Engineer: A tryptophan, with its broad indole ring, is the most distinctive residue at this site on the RNA polymerase sigma-70 region 4 domain-containing protein from Rhodococcus. The design is a 79-residue minibinder.

Target sequence: MTVTDTKSALAANSAQEHLVHRNRLRLIGKAKSEGYTLRQIADYLDISATQVQRLAQRVLAQPEELEKTPREVIDERSAGVITDDEMMDTLAHWPYTFGEVPVDGDQPVDAYVKGSWDEVRRAYRRGLLSDDEWDVLFDSTRAARKAHRAAARGHE

Starting binder: SLEEAREELSKYYNILKKIYERAERTGSLDEGLMREARRKIKLADDALKKGASEDEYEDLSSVAAQILALIAASRRRSQ

In silico complex, binder last:
Amino acid sequence: MTVTDTKSALAANSAQEHLVHRNRLRLIGKAKSEGYTLRQIADYLDISATQVQRLAQRVLAQPEELEKTPREVIDERSAGVITDDEMMDTLAHWPYTFGEVPVDGDQPVDAYVKGSWDEVRRAYRRGLLSDDEWDVLFDSTRAARKAHRAAARGHE
Amino acid sequence: SLEEAREELSKYYNILKKIYERAERTGSLDEGLMREARRKIKLADDALKKGASEDEYEDLSSVAAQILALIAASRRRSQ
Repeated sequence: MTVTDTKSALAANSAQEHLVHRNRLRLIGKAKSEGYTLRQIADYLDISATQVQRLAQRVLAQPEELEKTPREVIDERSAGVITDDEMMDTLAHWPYTFGEVPVDGDQPVDAYVKGSWDEVRRAYRRGLLSDDEWDVLFDSTRAARKAHRAAARGHE
Repeated sequence: SLEEAREELSKYYNILKKIYERAERTGSLDEGLMREARRKIKLADDALKKGASEDEYEDLSSVAAQILALIAASRRRSQ
């Protein structure tokens, strides 16, 4: 690993851990579909059968957790799996869902419903994206954000 | 109208700026929210001073509303 400072090394390690965890969920799902027992899976992953059962139930209940996300793409860049340009190209063309501030009558309620764009926003807040990278993605998503607002207002 | 959109952004800009300035003095918001708020305040200030399209004003107002909601959620977690 060629890392120039400790902060970068810590960020890369965190990203690697997230990627390994997500890959483990995918492998558990795949192995179950191929007829492996929980014990076999636990032996190969070197974790308890109880933990495998918990993760397998999680995958069954929420299979959408296995789908690639904008955060995973950012983690791949942070871990050195993809380049800056590969990350930016993928994120700039991502089919985002957008967050909403619900209203009760004409007053916004004190709650926020997240979309997948909010993963990029949160990553920016955590310093995983530069100001320049954020500005590019913010500009690139402008049309999609406008369409989302129009759909939410019902042709205003 | 263009003027209505500009006035709405000006309203959100003033609210967000006030909250940001208080949080900057007191350290009451996390660094990530402060970073995002600062960037949005800069964009809104530029738009209000130089002029912008109705779409740009509406976009910035929507983002400001979202940031305000995130700040409120953050305060609930800290209670």

Analyst: Every structure and binding effect here comes from computation, not measurement. Each variant is compared with the reference, the best design so far.

Engineer: What does E36Q do, in the binder's helix 2?

Analyst: It is predicted to be deleterious. It removes a negative charge, but neither design has a reliable placement on the target, so contacts cannot explain the result.

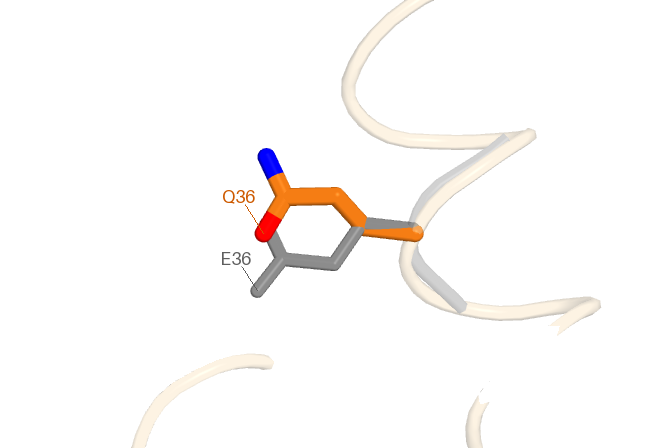
E36Q, with the old binder overlaid on the new pose and no target residue in range; close-ups show old side chains gray, new ones orange and target residues blue. Only one of the repeated predictions is pictured each time, with dashes for its possible hydrogen bonds; some don't hold up in repeat predictions, and the text doesn't count them.

Engineer: And L33Q in helix 2, together with R76H in helix 3?

Analyst: That variant is less likely to bind, by the model. Its placement is still uncertain, and the two effects cannot be separated. The starting design remains the reference.

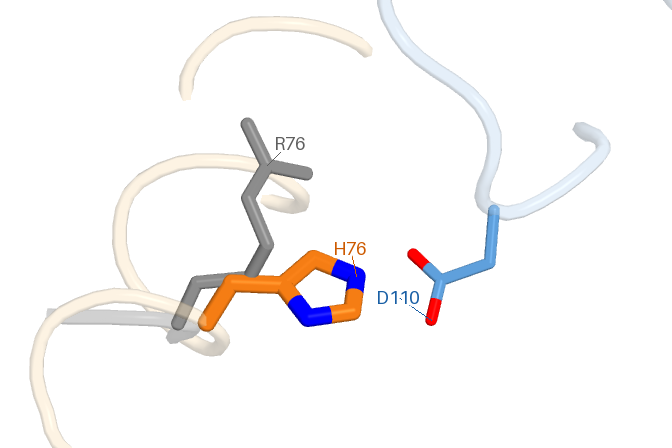
R76H and target D110, with the old binder overlaid on the new pose.

Engineer: What about D55Q, in helix 3?

Analyst: It is expected to reduce affinity. An acid becomes a neutral amide, again without a trustworthy interface to interpret, and the substitution is dropped.

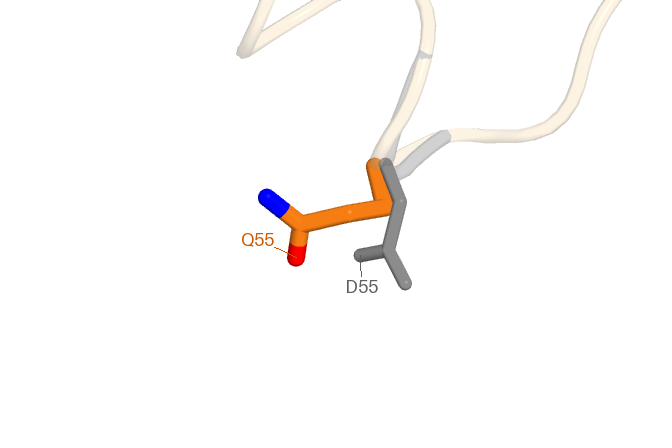
D55Q, with the old binder overlaid on the new pose and no target residue in range.

Engineer: How does L70D fare, further along that helix?

Analyst: The modelled interface improves greatly, and this becomes the reference. The binder now has a well-defined placement, with D70 forming salt bridges to target R121 and R125 and resting against the latter. A carboxylate probably gives these arginines a partner that leucine cannot supply.

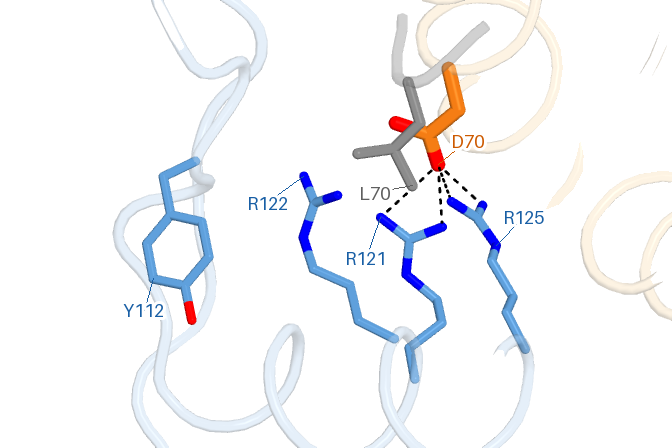
L70D with target Y112, R121, R122 and R125.

Engineer: Suppose helix 3 takes both V63Y and I67Y.

Analyst: That is expected to be a weaker binder, so neither is kept. Binder V63 lies against target F138; Y63 retains that contact and adds packing and a hydrogen bond with target W134. Binder I67 grazes target R125, while Y67 has no stable partner. Helix 2 contacts also shift, so the rings may be too bulky, though neither can be singled out.

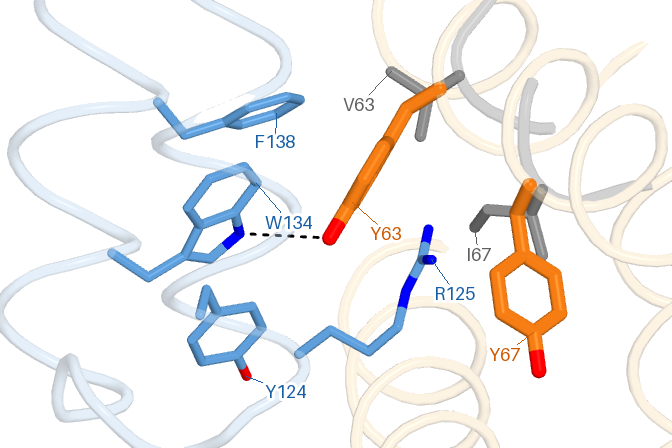
V63Y and I67Y with target Y124, R125, W134 and F138.

Engineer: What happens with R39V, in helix 2?

Analyst: The modelled interface deteriorates, and the reference stands. Binder R39 hydrogen-bonds to target Y124 and forms salt bridges with D131 and D135. Valine only brushes target Y124, W134 and D135, and binder D59 loses its bridge to target R142. A short, nonpolar side chain seems poorly suited to this acidic patch.

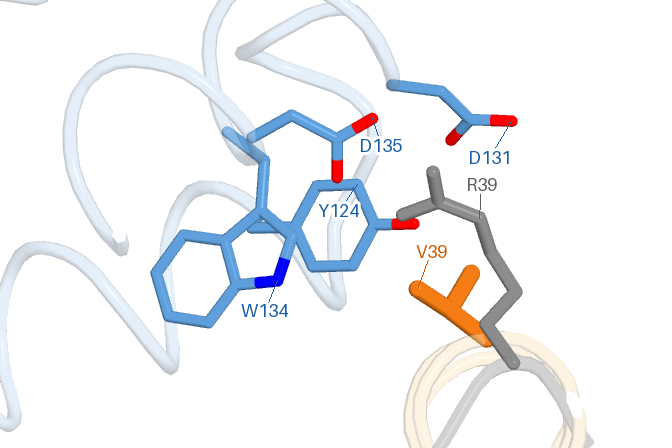
R39V with target Y124, D131, W134 and D135.

Engineer: And E36Q again, now that the binder carries D70?

Analyst: This time it is predicted to be neutral, and it is not adopted. The salt bridges from E36 to target R121 and R125 give way to packing against Y124 and R125. Target R125 also pairs with binder D30 in place of D70, so rearranged contacts may offset the loss.

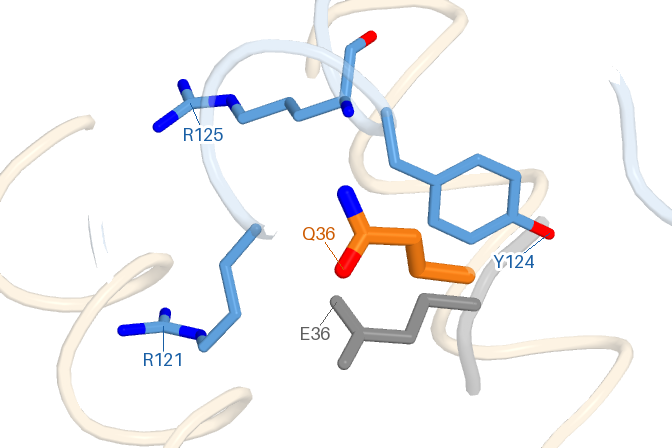
E36Q with target R121, Y124 and R125.

Engineer: How about I19V in helix 1, combined with R39H?

Analyst: The pair is expected to enhance affinity, and both carry forward. Position 19 has no lasting target contact before or after. H39 gives up arginine's salt bridges and its bond to target Y124, but nestles against D131 and D135 and hydrogen-bonds to D135. Binder R35 gains contacts with target Y124 and the L129 backbone, as does binder D59 with target F138. Histidine may preserve a polar fit that valine cannot, although its effect is not isolated from I19V.

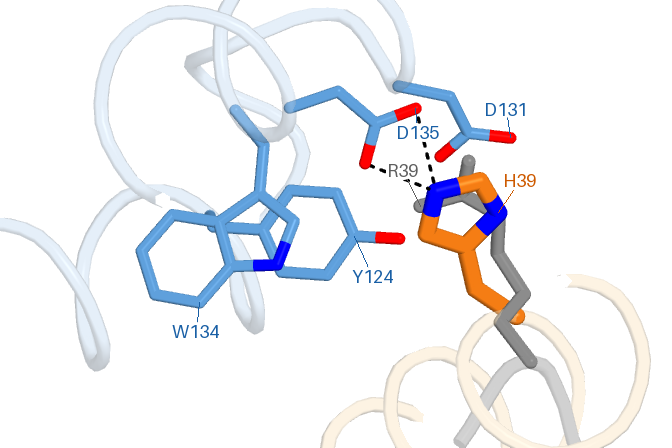
R39H with target Y124, D131, W134 and D135.

Engineer: One turn along helix 2, what does L43K do?

Analyst: This variant is more likely to bind, by the model, and becomes the reference. Leucine hardly reaches target D135, whereas lysine lies against it and forms a salt bridge. Complementary charge is the likely reason.

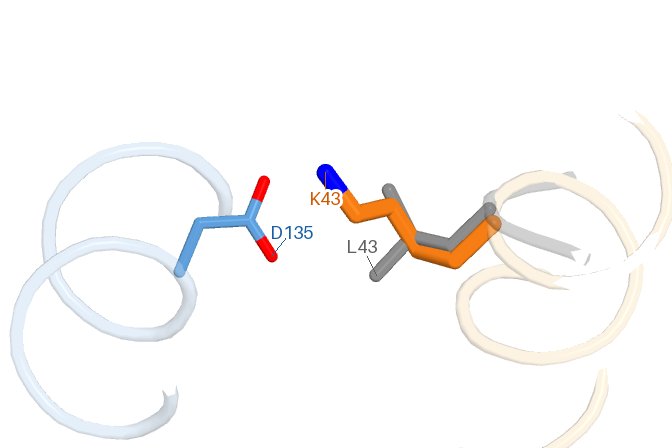
L43K with target D135.

Engineer: What of R35M with K40S, on the same helix?

Analyst: Together they are predicted to be deleterious, and both are dropped. Binder R35 hydrogen-bonds to the target backbone at Y124 and L129 and pairs with D131; methionine merely leans on Y124 and R125. Serine loses the contacts of binder K40 with target W134 and F138. Either loss could matter.

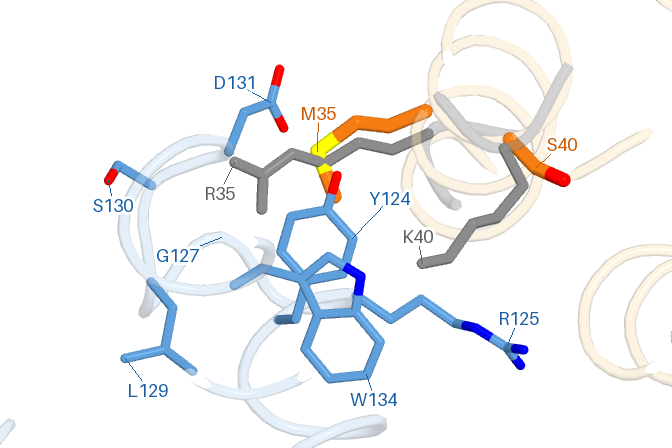
R35M and K40S with target Y124, R125, G127, L129, S130, D131 and W134.

Engineer: And K40L by itself?

Analyst: It is predicted to be beneficial, giving a new reference. Leucine only skims target F138, where lysine lay against both W134 and F138. However, binder H39 now settles against both rings and hydrogen-bonds to W134, while leaving target D131, and binder E36 loses some packing. The gain may be indirect, with leucine making room for its neighbour.

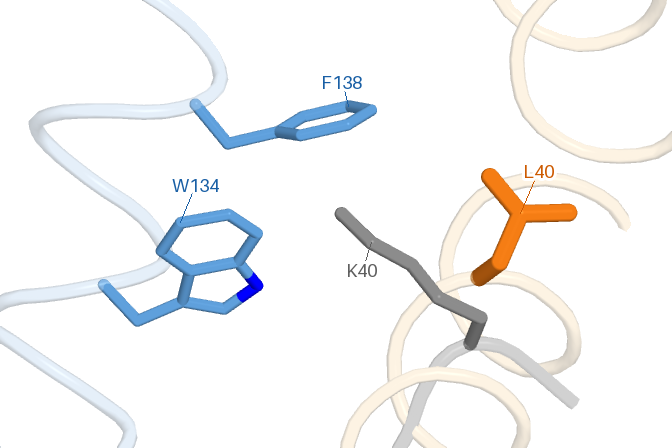
K40L with target W134 and F138.

Engineer: What does L33Y do, earlier in helix 2?

Analyst: Expected affinity is about the same, so L33 stays. Either side chain rests against target R125. Binder D70 loses its salt bridge to that arginine without an evident net cost.

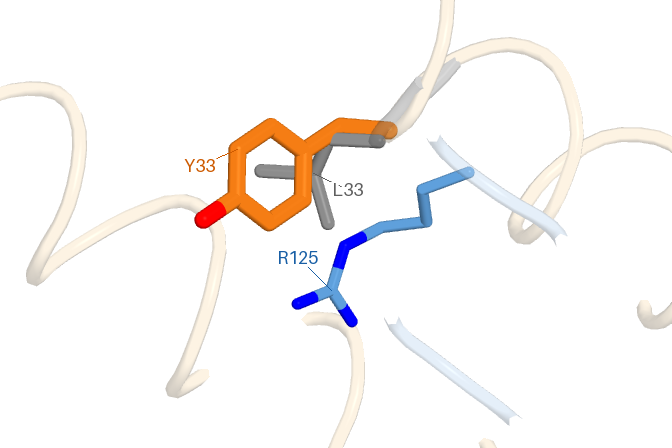
L33Y with target R125.

Engineer: How does D70E compare, in helix 3?

Analyst: It is about as likely to bind, by the model, and D70 is retained. Both acids bridge to target R121 and R125, suggesting that charge matters more here than length.

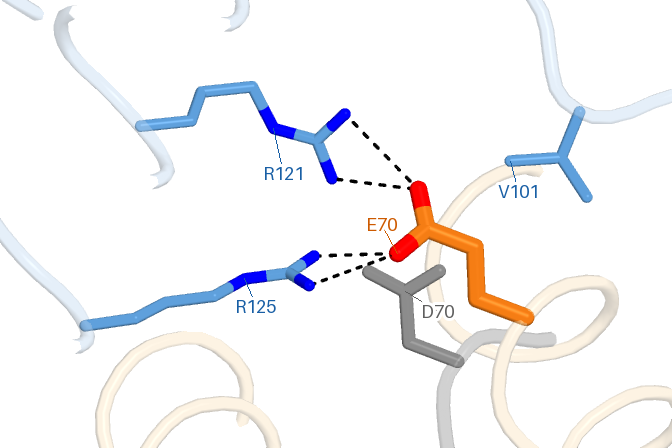
D70E with target V101, R121 and R125.

Engineer: And E58D, on that helix?

Analyst: It is predicted to be neutral and is left out. Either acid makes only glancing contact with target R149, so shortening it probably sacrifices little.

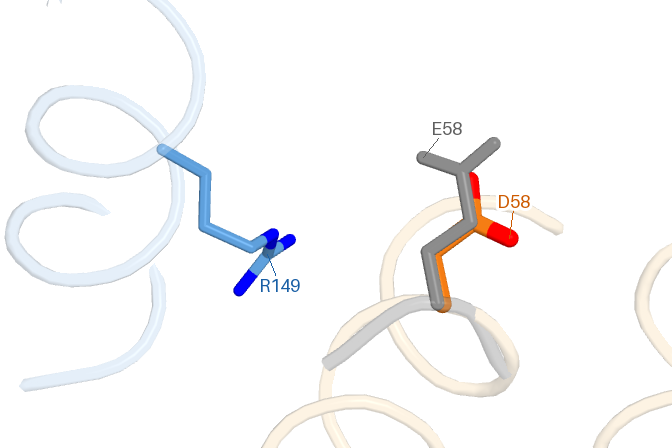
E58D with target R149.

Engineer: What about R75L, near the binder's C terminus?

Analyst: The modelled interface is no better or worse, and the reference holds. Neither residue engages the target consistently from this end of helix 3.

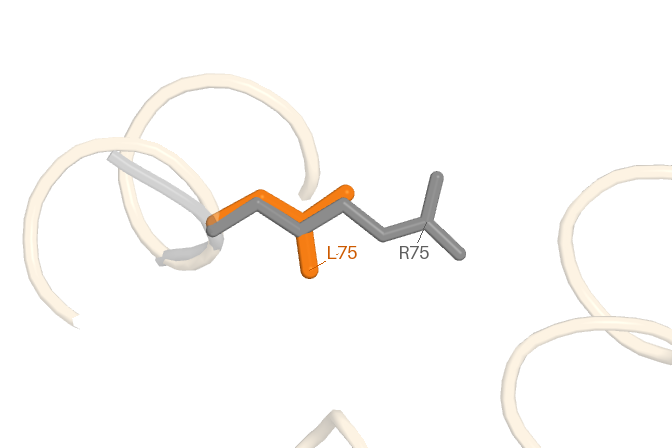
R75L, with no target residue near enough to draw.

Engineer: Back in helix 2, what comes of R35K?

Analyst: It is expected to be a comparable binder, and R35 stays. Lysine keeps the packing and backbone hydrogen bond with target Y124, but loses the links to L129 and D131. Those links therefore appear dispensable here.

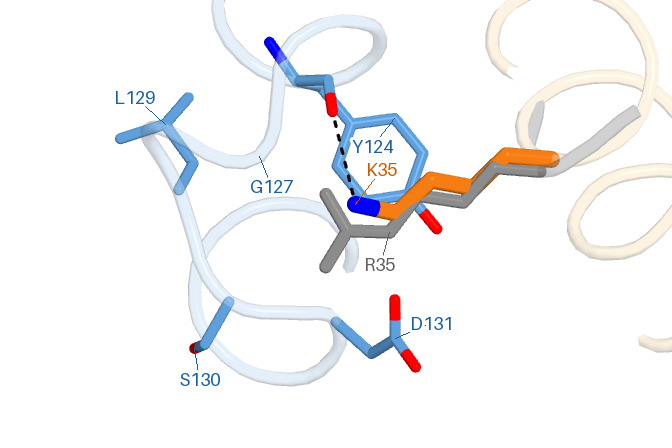
R35K with target Y124, G127, L129, S130 and D131.

Engineer: And E56D, early in helix 3?

Analyst: Predicted affinity is essentially unchanged, so E56 remains. Aspartate preserves the packing and salt bridge with target R142, which seems sufficient even though binder D59 no longer presses against that arginine.

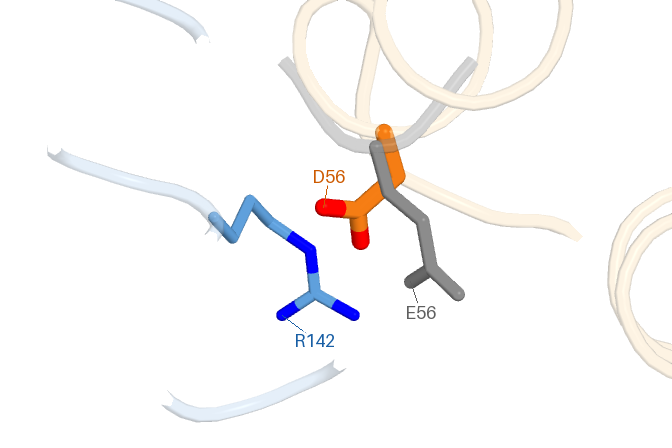
E56D with target R142.

Engineer: What does S62Q do, mid-helix?

Analyst: The substitution is predicted to be neutral and is not carried forward. Both residues sit against target R149, and glutamine adds a hydrogen bond to it. The contacts do not explain why that brings no gain.

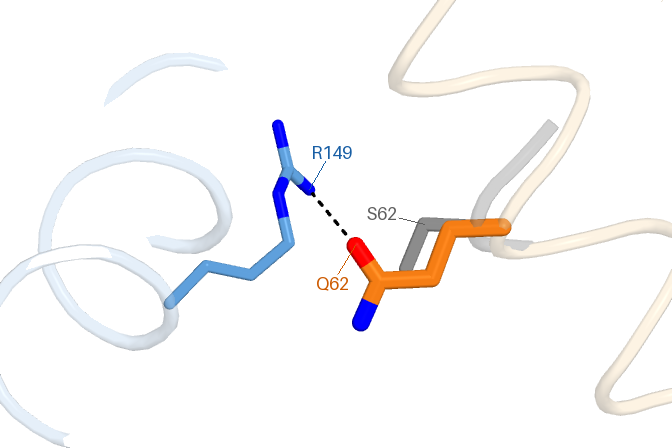
S62Q with target R149.

Engineer: How about R35W in helix 2 with I67R in helix 3?

Analyst: They are expected to reduce affinity, and neither is kept. W35 hydrogen-bonds to target Y124 and D131 and lies against Y124 and G127, but lacks arginine's backbone bonds and salt bridge. Where I67 just brushes target R121, R67 brings a positive charge up against it. Binder E36 gains packing, but H39 loses its hold on target W134 and F138. Repulsion or that lost hold could be responsible, and neither substitution is tested alone.

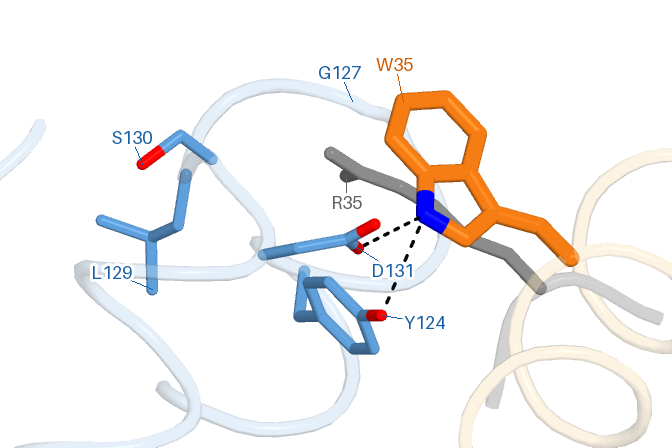
R35W with target Y124, G127, L129, S130 and D131.

Engineer: Which design is best overall?

Analyst: The one carrying I19V, R39H, K40L, L43K and L70D. It is far more likely to bind than the start, by the model, and its interface is confidently predicted.

Final binder: SLEEAREELSKYYNILKKVYERAERTGSLDEGLMREARHLIKKADDALKKGASEDEYEDLSSVAAQILADIAASRRRSQ

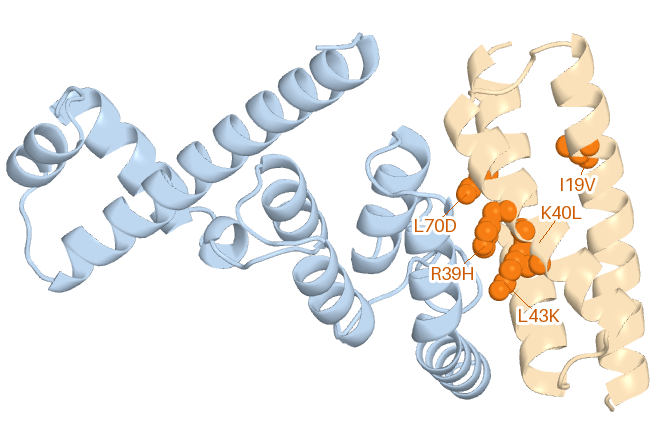
The final complex, with the target pale blue, the binder pale orange and side chains that differ from the start as orange spheres.

Engineer: So what does this target want from a binder?

Analyst: The predictions favor matched charges around an aromatic centre. Target R121 and R125 call for an acid at binder position 70, either aspartate or glutamate. Binder E36 joins it, though glutamine is tolerated there once D70 is present. Binder D55, E56 and D59 meet another basic patch, made of target R142, R145, K146 and R149. The target's acidic D135 and D139 suit lysine at binder position 43, and arginine or lysine at 35 can reach the backbone of target Y124.

At the centre, the predictions favor histidine at binder position 39, against target W134 and F138 and hydrogen-bonded to W134 and D135. Leucine at 40 appears to permit that fit, while binder L60 and V63 cover target F138.

They disfavor leucine at binder position 70 and valine at 39. They also argue against tyrosines at 63 and 67, methionine at 35 with serine at 40, and tryptophan at 35 with arginine at 67, although each of those warnings applies only to the pair.